Student: What are we starting with?

Tutor: A 73-residue minibinder with three helices, set against a carboxypeptidase regulatory-like domain-containing protein from Gemmata. Every structure and binding verdict here comes from computation, not experiment.

Student: Here are the sequences.

Target: MRIWLTMAAVCAALAAAGCGSKRPGEVPVYPVKGRVTFRGEPMPHAVVTFYPLGQPFAQALKCRANADPDGNYRLTTYELNDGAPEGEYGVILYVPPAPPEPHALEVPNPPDRLKGAYLDPAKSKLRYTVRPEPNTINIDLP

Starting binder: QIIVIIEIIRITRRIIRRIRRVRRRRSNREKVRQRTRFLIQDAIDSIYYILKENGLSISFYKLYVKYLIYKYV

Backbone model:
Amino acid sequence: MRIWLTMAAVCAALAAAGCGSKRPGEVPVYPVKGRVTFRGEPMPHAVVTFYPLGQPFAQALKCRANADPDGNYRLTTYELNDGAPEGEYGVILYVPPAPPEPHALEVPNPPDRLKGAYLDPAKSKLRYTVRPEPNTINIDLP
Amino acid sequence: QIIVIIEIIRITRRIIRRIRRVRRRRSNREKVRQRTRFLIQDAIDSIYYILKENGLSISFYKLYVKYLIYKYV
Repeated sequence: MRIWLTMAAVCAALAAAGCGSKRPGEVPVYPVKGRVTFRGEPMPHAVVTFYPLGQPFAQALKCRANADPDGNYRLTTYELNDGAPEGEYGVILYVPPAPPEPHALEVPNPPDRLKGAYLDPAKSKLRYTVRPEPNTINIDLP
Repeated sequence: QIIVIIEIIRITRRIIRRIRRVRRRRSNREKVRQRTRFLIQDAIDSIYYILKENGLSISFYKLYVKYLIYKYV
């Protein structure tokens, strides 16, 4: 009993001390997953970019994902699939005709399958809220 | 065009500074690559938006950003 209580206290203290191994300038992130569809059709390999509202787009911390073959995605901000900070977001989408190479940088030079409808943050009307909890955010395009 | 070029230079310097900070603090090589790639993609997205707003060709700046990848990744 006493050894277990001592070990539990040490584990709790270590967890508290190491919890949120944040670096200066990094904020808490929360998991974000979902699916991208267009008129009910999944959008495979969509490049999804969440940008926080209320900041110039060029200066904003962006959260991004590449959708899988079924259109499912998980956001990355600081580390793979860690999610996004809480707040209000606009979204831009780029759907290339073929999947990009893994680890390749995506440049919207191949024609976008959505014909640029969601490439411009000034014109995109996609708005979503990331809550301080696990989020499921489906992007269903009309 | 000089204002647009100045803004692109500012974004580039900011991204390079962040990449250097990531490299100083990381012991995990894969984490450093992941963070560096994300930071370069952020720059690509920002530059694309600026060029598009100003009606400028993105071909030249794609080569510049690819050079950053080559140098820092």

How does the binder sit?

Tutor: The prediction cannot place it reliably, so none of its residues has a dependable target contact. It is our initial working design, and each new design is compared with the best so far.

Student: What does E30R/S46N do to the binder's second helix?

Tutor: It underperforms in silico. The binder still has no settled position, so contacts offer no explanation.

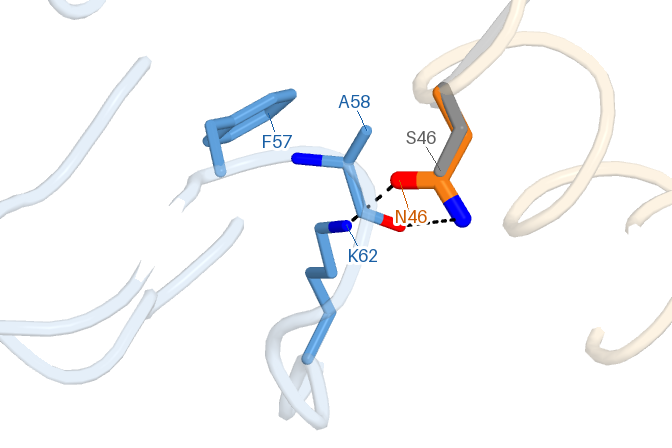
S46N near target F57, A58 and K62, with the old side chain gray, the new one orange and target residues blue. Here and below, any dashes link polar atoms that lie close in one sampled model; the text follows the consensus of the predictions, so the two can differ.

Student: And Q34S/K62L, in helices 2 and 3?

Tutor: Shortening a polar side chain and removing a charge gives a design that underperforms in silico, its placement still uncertain.

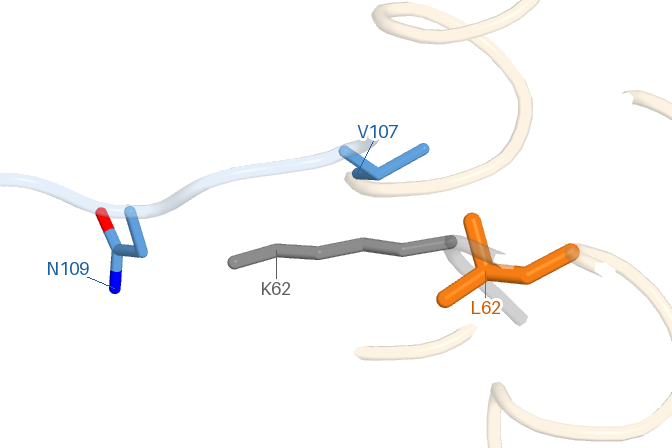
K62L with target V107 and N109.

Student: Suppose K62 stays positive, in Q41L/K62R?

Tutor: That pair underperforms in silico too. No reliable pose emerges, and neither substitution can be blamed alone.

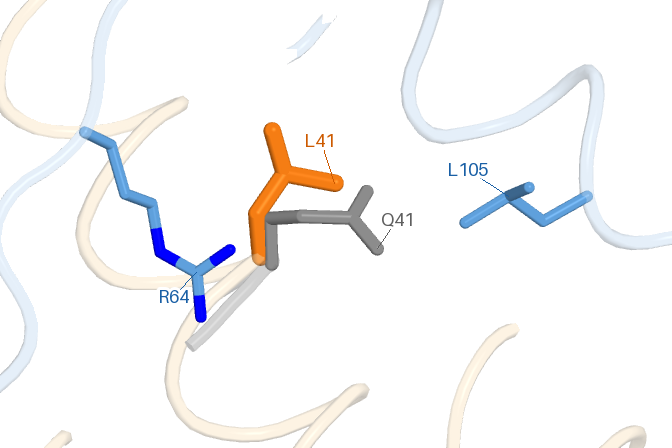
Q41L with target R64 and L105, the old binder overlaid on the new pose.

Student: What about R35E/I40T/Q41M, all in helix 2?

Tutor: With a charge reversed and two polarities changed, the design underperforms in silico and remains unplaced.

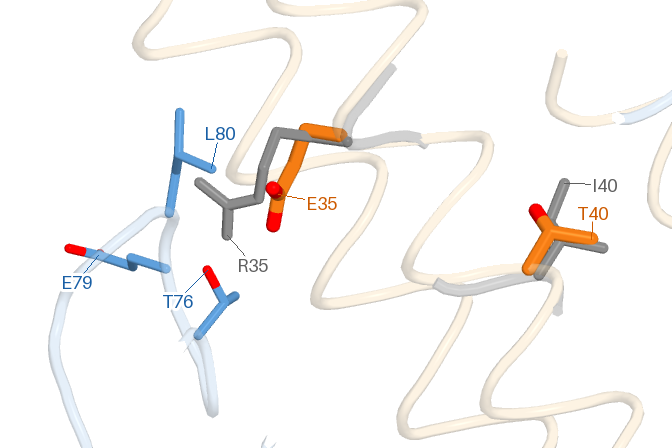
R35E and I40T with target T76, E79 and L80, the old binder overlaid on the new pose.

Student: How does I58T fare, in the loop before helix 3?

Tutor: It roughly ties in silico, with no clearer pose, so I58 stays.

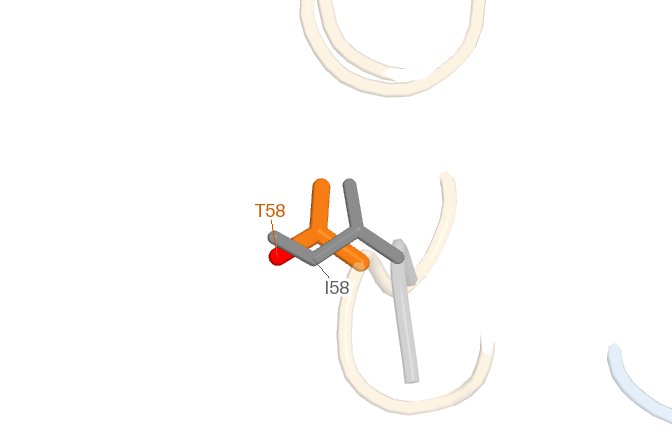
I58T, the old binder overlaid on the new pose, with no target residue close enough to draw.

Student: K52E/K62I removes lysines from helices 2 and 3. What happens?

Tutor: The more negative binder underperforms in silico, and there is no trustworthy interface to show why.

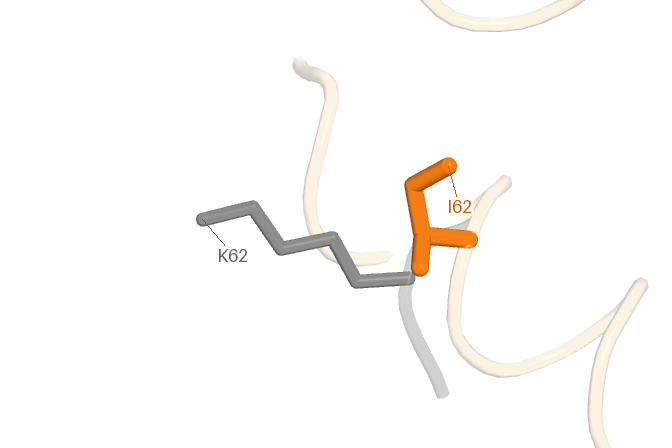
K62I, the old binder overlaid on the new pose, with no target residue nearby.

Student: What if I44D puts an acid in the middle of helix 2?

Tutor: It underperforms in silico and the pose stays unresolved. Aspartate is a poor helix former, which might contribute.

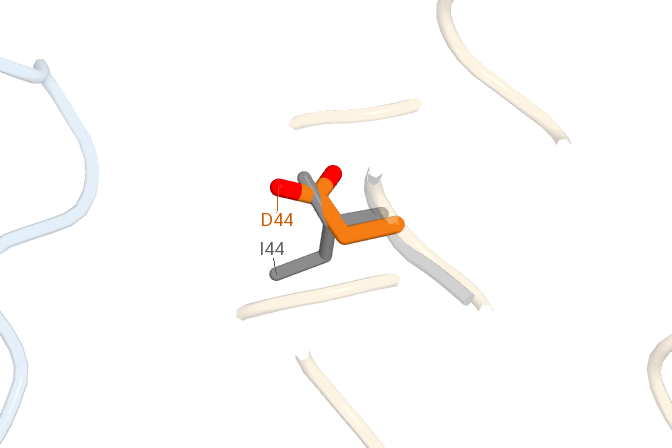
I44D, the old binder overlaid on the new pose, with no target residue within drawing range.

Student: And I11A/F38H, in helices 1 and 2?

Tutor: Giving up hydrophobic surface at both positions, the design underperforms in silico. Its placement is again unreliable.

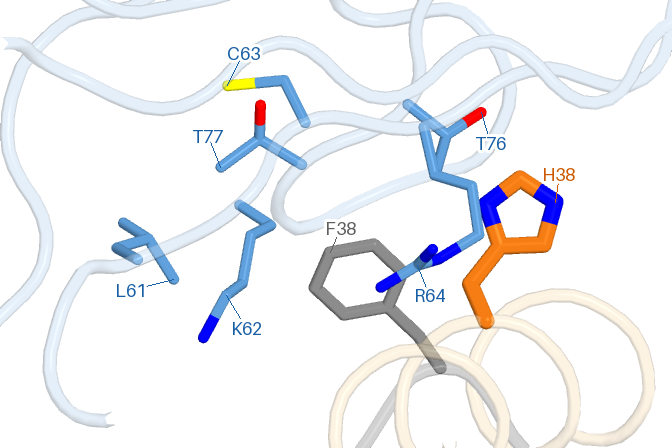
F38H with target K62, R64 and T76 among its neighbours.

Student: How about I11Y/K31R/Y48F, across the same helices?

Tutor: This combination underperforms in silico, without a pose firm enough to interpret.

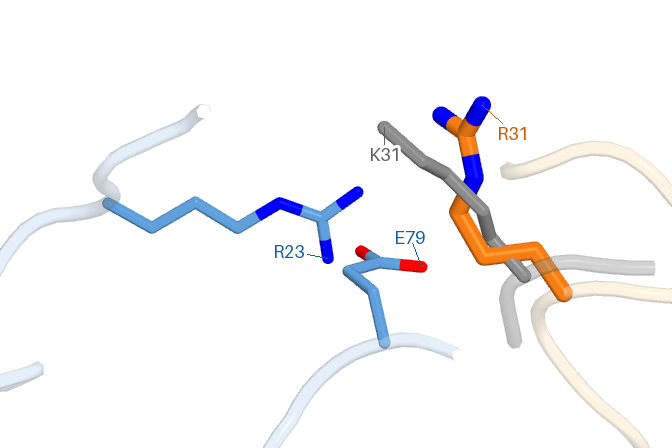
K31R with target R23 and E79.

Student: Y49F only removes a hydroxyl from helix 2. Does that matter?

Tutor: In silico it performs about the same and is no better placed. The starting sequence remains the working design.

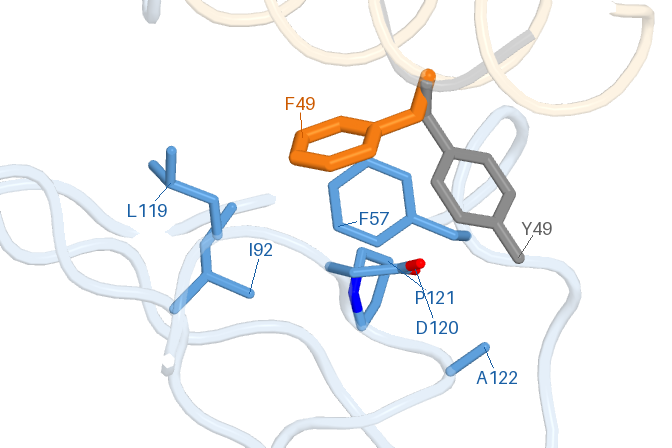
Y49F with target residues including F57, D120 and P121.

Student: What does I44K do, at a position with no dependable contact?

Tutor: It outperforms in silico and becomes the working design. The binder now has a defined pose, with K44 hydrogen-bonding to target N109 and the backbone of A104 and E106. Lysine's long reach and hydrogen-donating tip probably suit the backbone oxygens there, to which neither isoleucine nor aspartate can donate.

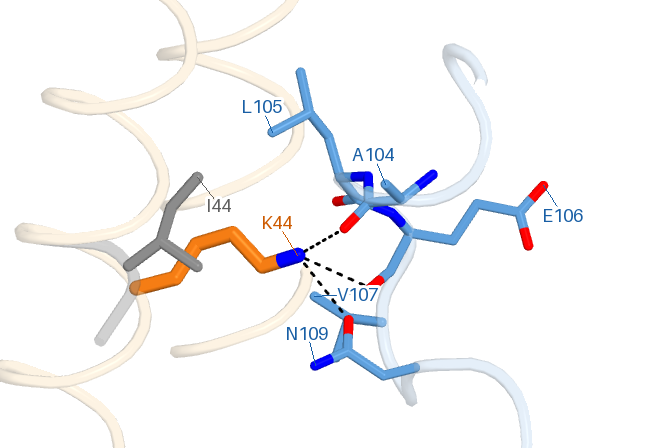
I44K with target A104, L105, E106, V107 and N109.

Student: Then what about K31E/Y49L?

Tutor: In helix 2, K31 rests against target L80, and Y49 against F57 and P121. The design outperforms in silico by a wide margin, and both substitutions carry forward. E31 keeps L80 but sits near the like-charged E79, while L49 keeps only F57. Elsewhere, binder R37 gains target A104, K44 bonds to the H103 backbone, R14 moves its backbone bond from Q59 to A58, and S46 loses its bond to A58. These contacts don't readily explain so large a gain.

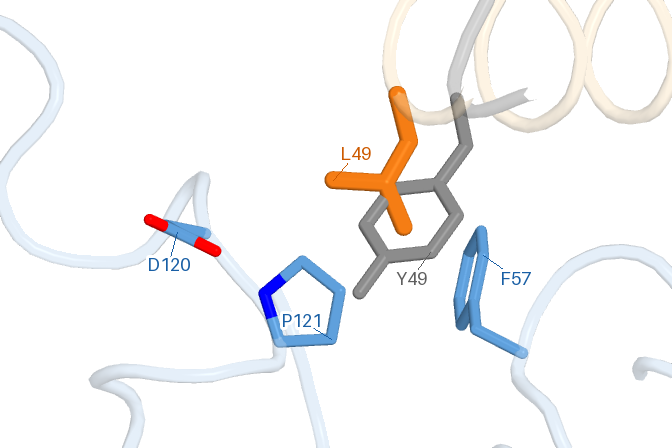
Y49L with target F57, D120 and P121.

Student: How does Q41L/L49Y/Y61L compare?

Tutor: Beforehand, Q41 touches target R64 and A104, L49 touches F57, and Y61 in helix 3 touches V107. The trio outperforms in silico and becomes the working design. L41 adds contact with L105 and a backbone hydrogen bond with R64, Y49 recovers P121, and L61 retains V107. Binder S46 also regains its bond to A58, though a few other contacts go. Better nonpolar coverage may help, but no substitution is isolated, and Q41L appeared earlier in an unplaced design that underperformed.

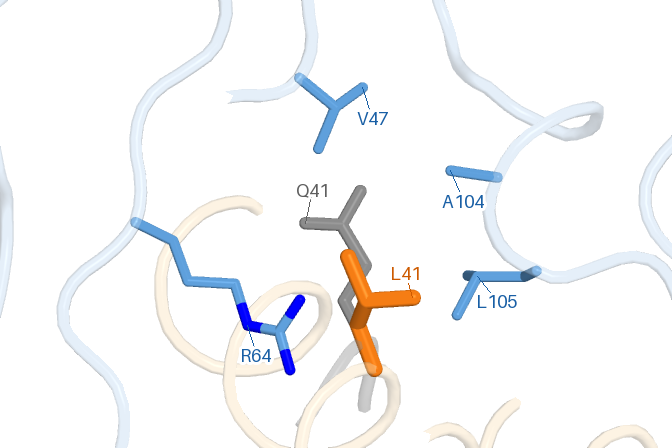
Q41L with target V47, R64, A104 and L105, the old binder overlaid on the new pose.

Student: What happens with E31D/S46E/L63M?

Tutor: E31 lies against target L80, S46 hydrogen-bonds to K62 and the A58 backbone, and L63 in helix 3 grazes M7. The design underperforms heavily in silico. The pose shifts. D31 keeps L80 and M63 settles against M7, but E46 merely brushes A58 and Q59, losing both bonds. Binder D42 trades its salt bridge with target K62 for one with R64. Glutamate may be too long for the serine's niche, though three things changed together.

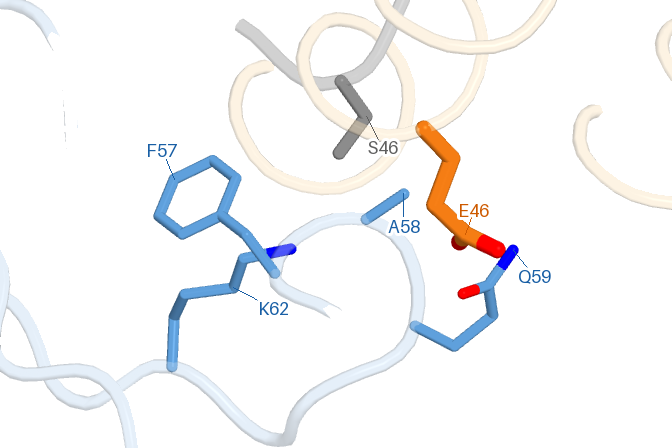
S46E with target F57, A58, Q59 and K62.

Student: And S27R/R35L?

Tutor: S27, in the loop before helix 2, has no lasting target contact. R35 lies against target E79 and L80, salt-bridges E79 and hydrogen-bonds to the Y78 backbone. This design outperforms in silico, so both substitutions are kept. R27 now supplies a salt bridge to E79, while L35 keeps the contacts with E79 and L80. Dividing the charged and nonpolar jobs between two residues plausibly helps, even though binder R25 now sits near the positive target R23.

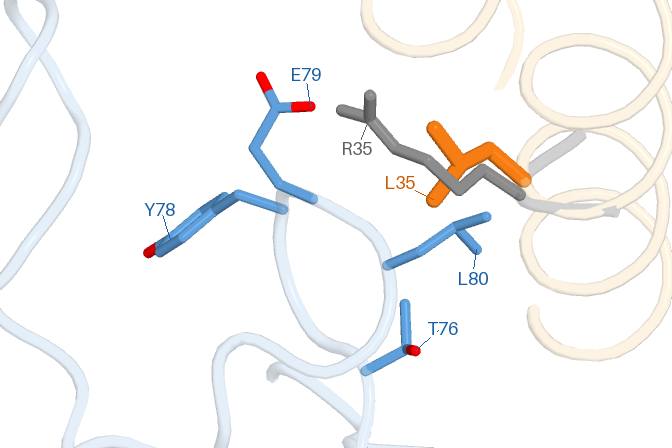
R35L with target T76, Y78, E79 and L80.

Student: What does R25K/D45V do?

Tutor: R25, in that loop, touches target R23 and salt-bridges E26 and E79. D45, in helix 2, touches F57 and salt-bridges R64. In silico, the pair underperforms by a long way. K25 keeps both its bridges, but V45 retains only F57. The pose shifts, and binder F38 loses target R64, A65 and N66. The missing bridge to R64 is the likelier cause, though it isn't tested alone.

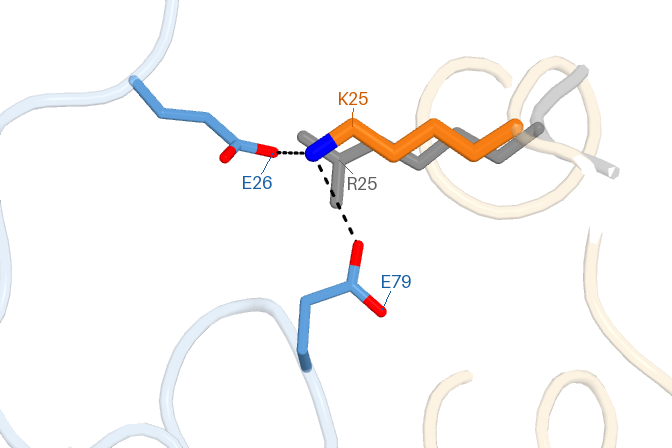
R25K with target E26 and E79, the old binder overlaid on the new pose.

Student: What about larger rings, with L41W/Y49W?

Tutor: L41 contacts target R64, A104 and L105, and Y49 contacts F57 and P121. The result is roughly level in silico, so the working design stays. In a shifted pose, W41 reaches V47 and Y94 while keeping R64 and L105, and W49 lies against L119, D120 and P121. Helix 1 picks up contacts near the target's N-terminus, but K44 loses its A104 bond and L105 contact. The gains and losses may cancel.

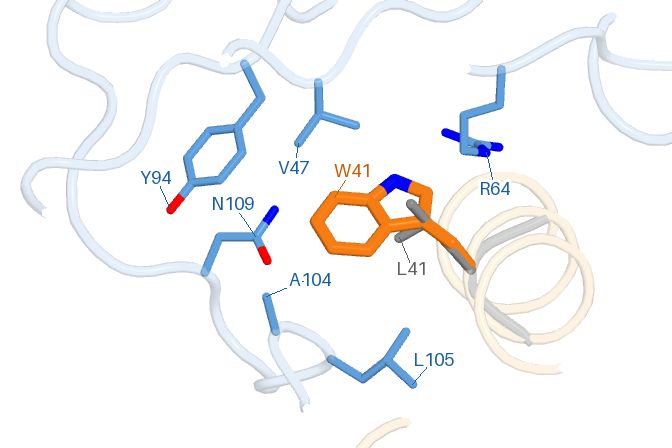
L41W with target residues including V47, R64, Y94 and L105, the old binder overlaid on the new pose.

Student: And R14F/E31A/L61A?

Tutor: R14 in helix 1 hydrogen-bonds to the target's A58 backbone, close to the like-charged K62. E31 touches L80, and L61 touches V107. The design underperforms sharply in silico. F14 and A61 make no steady contact, A31 only skims L80, and the pose shifts, costing K44 its bond to A104. Weakening three separate contact points probably adds up, but their shares are unknown.

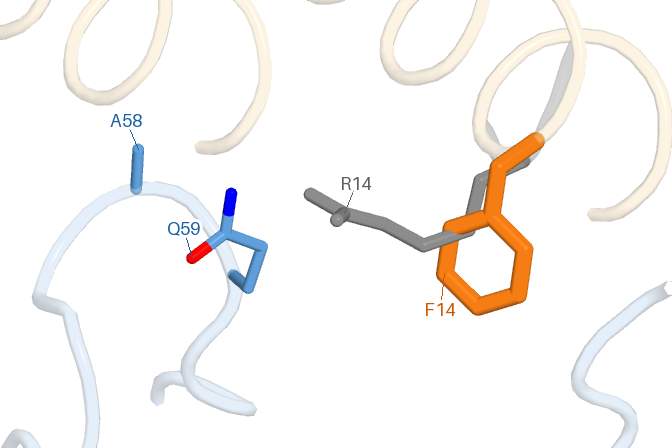
R14F with target A58 and Q59.

Student: Which design is best overall?

Tutor: The one carrying S27R/K31E/R35L/Q41L/I44K/Y61L, with Y49 restored. It far outperforms the start in silico, and its predicted interface is confident.

Final binder: QIIVIIEIIRITRRIIRRIRRVRRRRRNREEVRQLTRFLILDAKDSIYYILKENGLSISFLKLYVKYLIYKYV

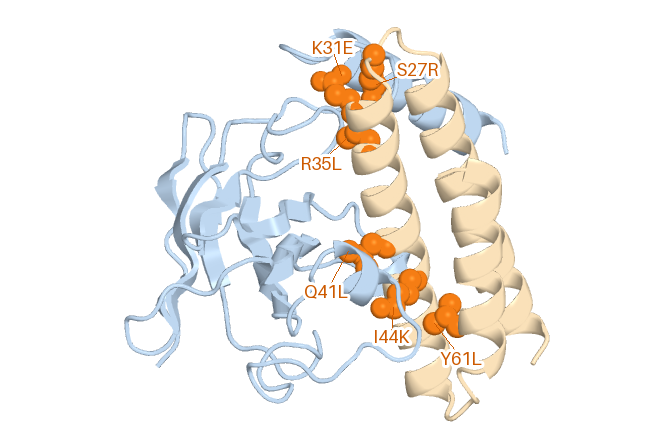
The final complex, with the target pale blue, the binder pale orange and side chains that differ from the start as orange spheres.

Student: So what does this target want from a binder?

Tutor: The predictions favor helix 2 as the main contact surface. The clearest lesson, from a single substitution, is lysine at 44, donating hydrogen bonds to the target's A104–N109 stretch.

Around it, they favor nonpolar side chains: binder I40, L41, I58, L61, V65 and I69 over target L105 and V107, F38 on the R64–N66 strand, L35 against L80, and Y49 against F57 and P121. Charges pair up too, with binder R25 and R27 meeting target E79, D42 meeting K62, D45 meeting R64, and K52 meeting D120. Binder R14 and the small S46 hydrogen-bond to the A58 backbone.

The predictions disfavor aspartate at 44. With less certainty, because the substitutions came in groups, they argue against glutamate at 46, losing the acid at 45, and stripping the contacts at 14, 31 and 61. Tryptophans at 41 and 49 together bring no predicted gain.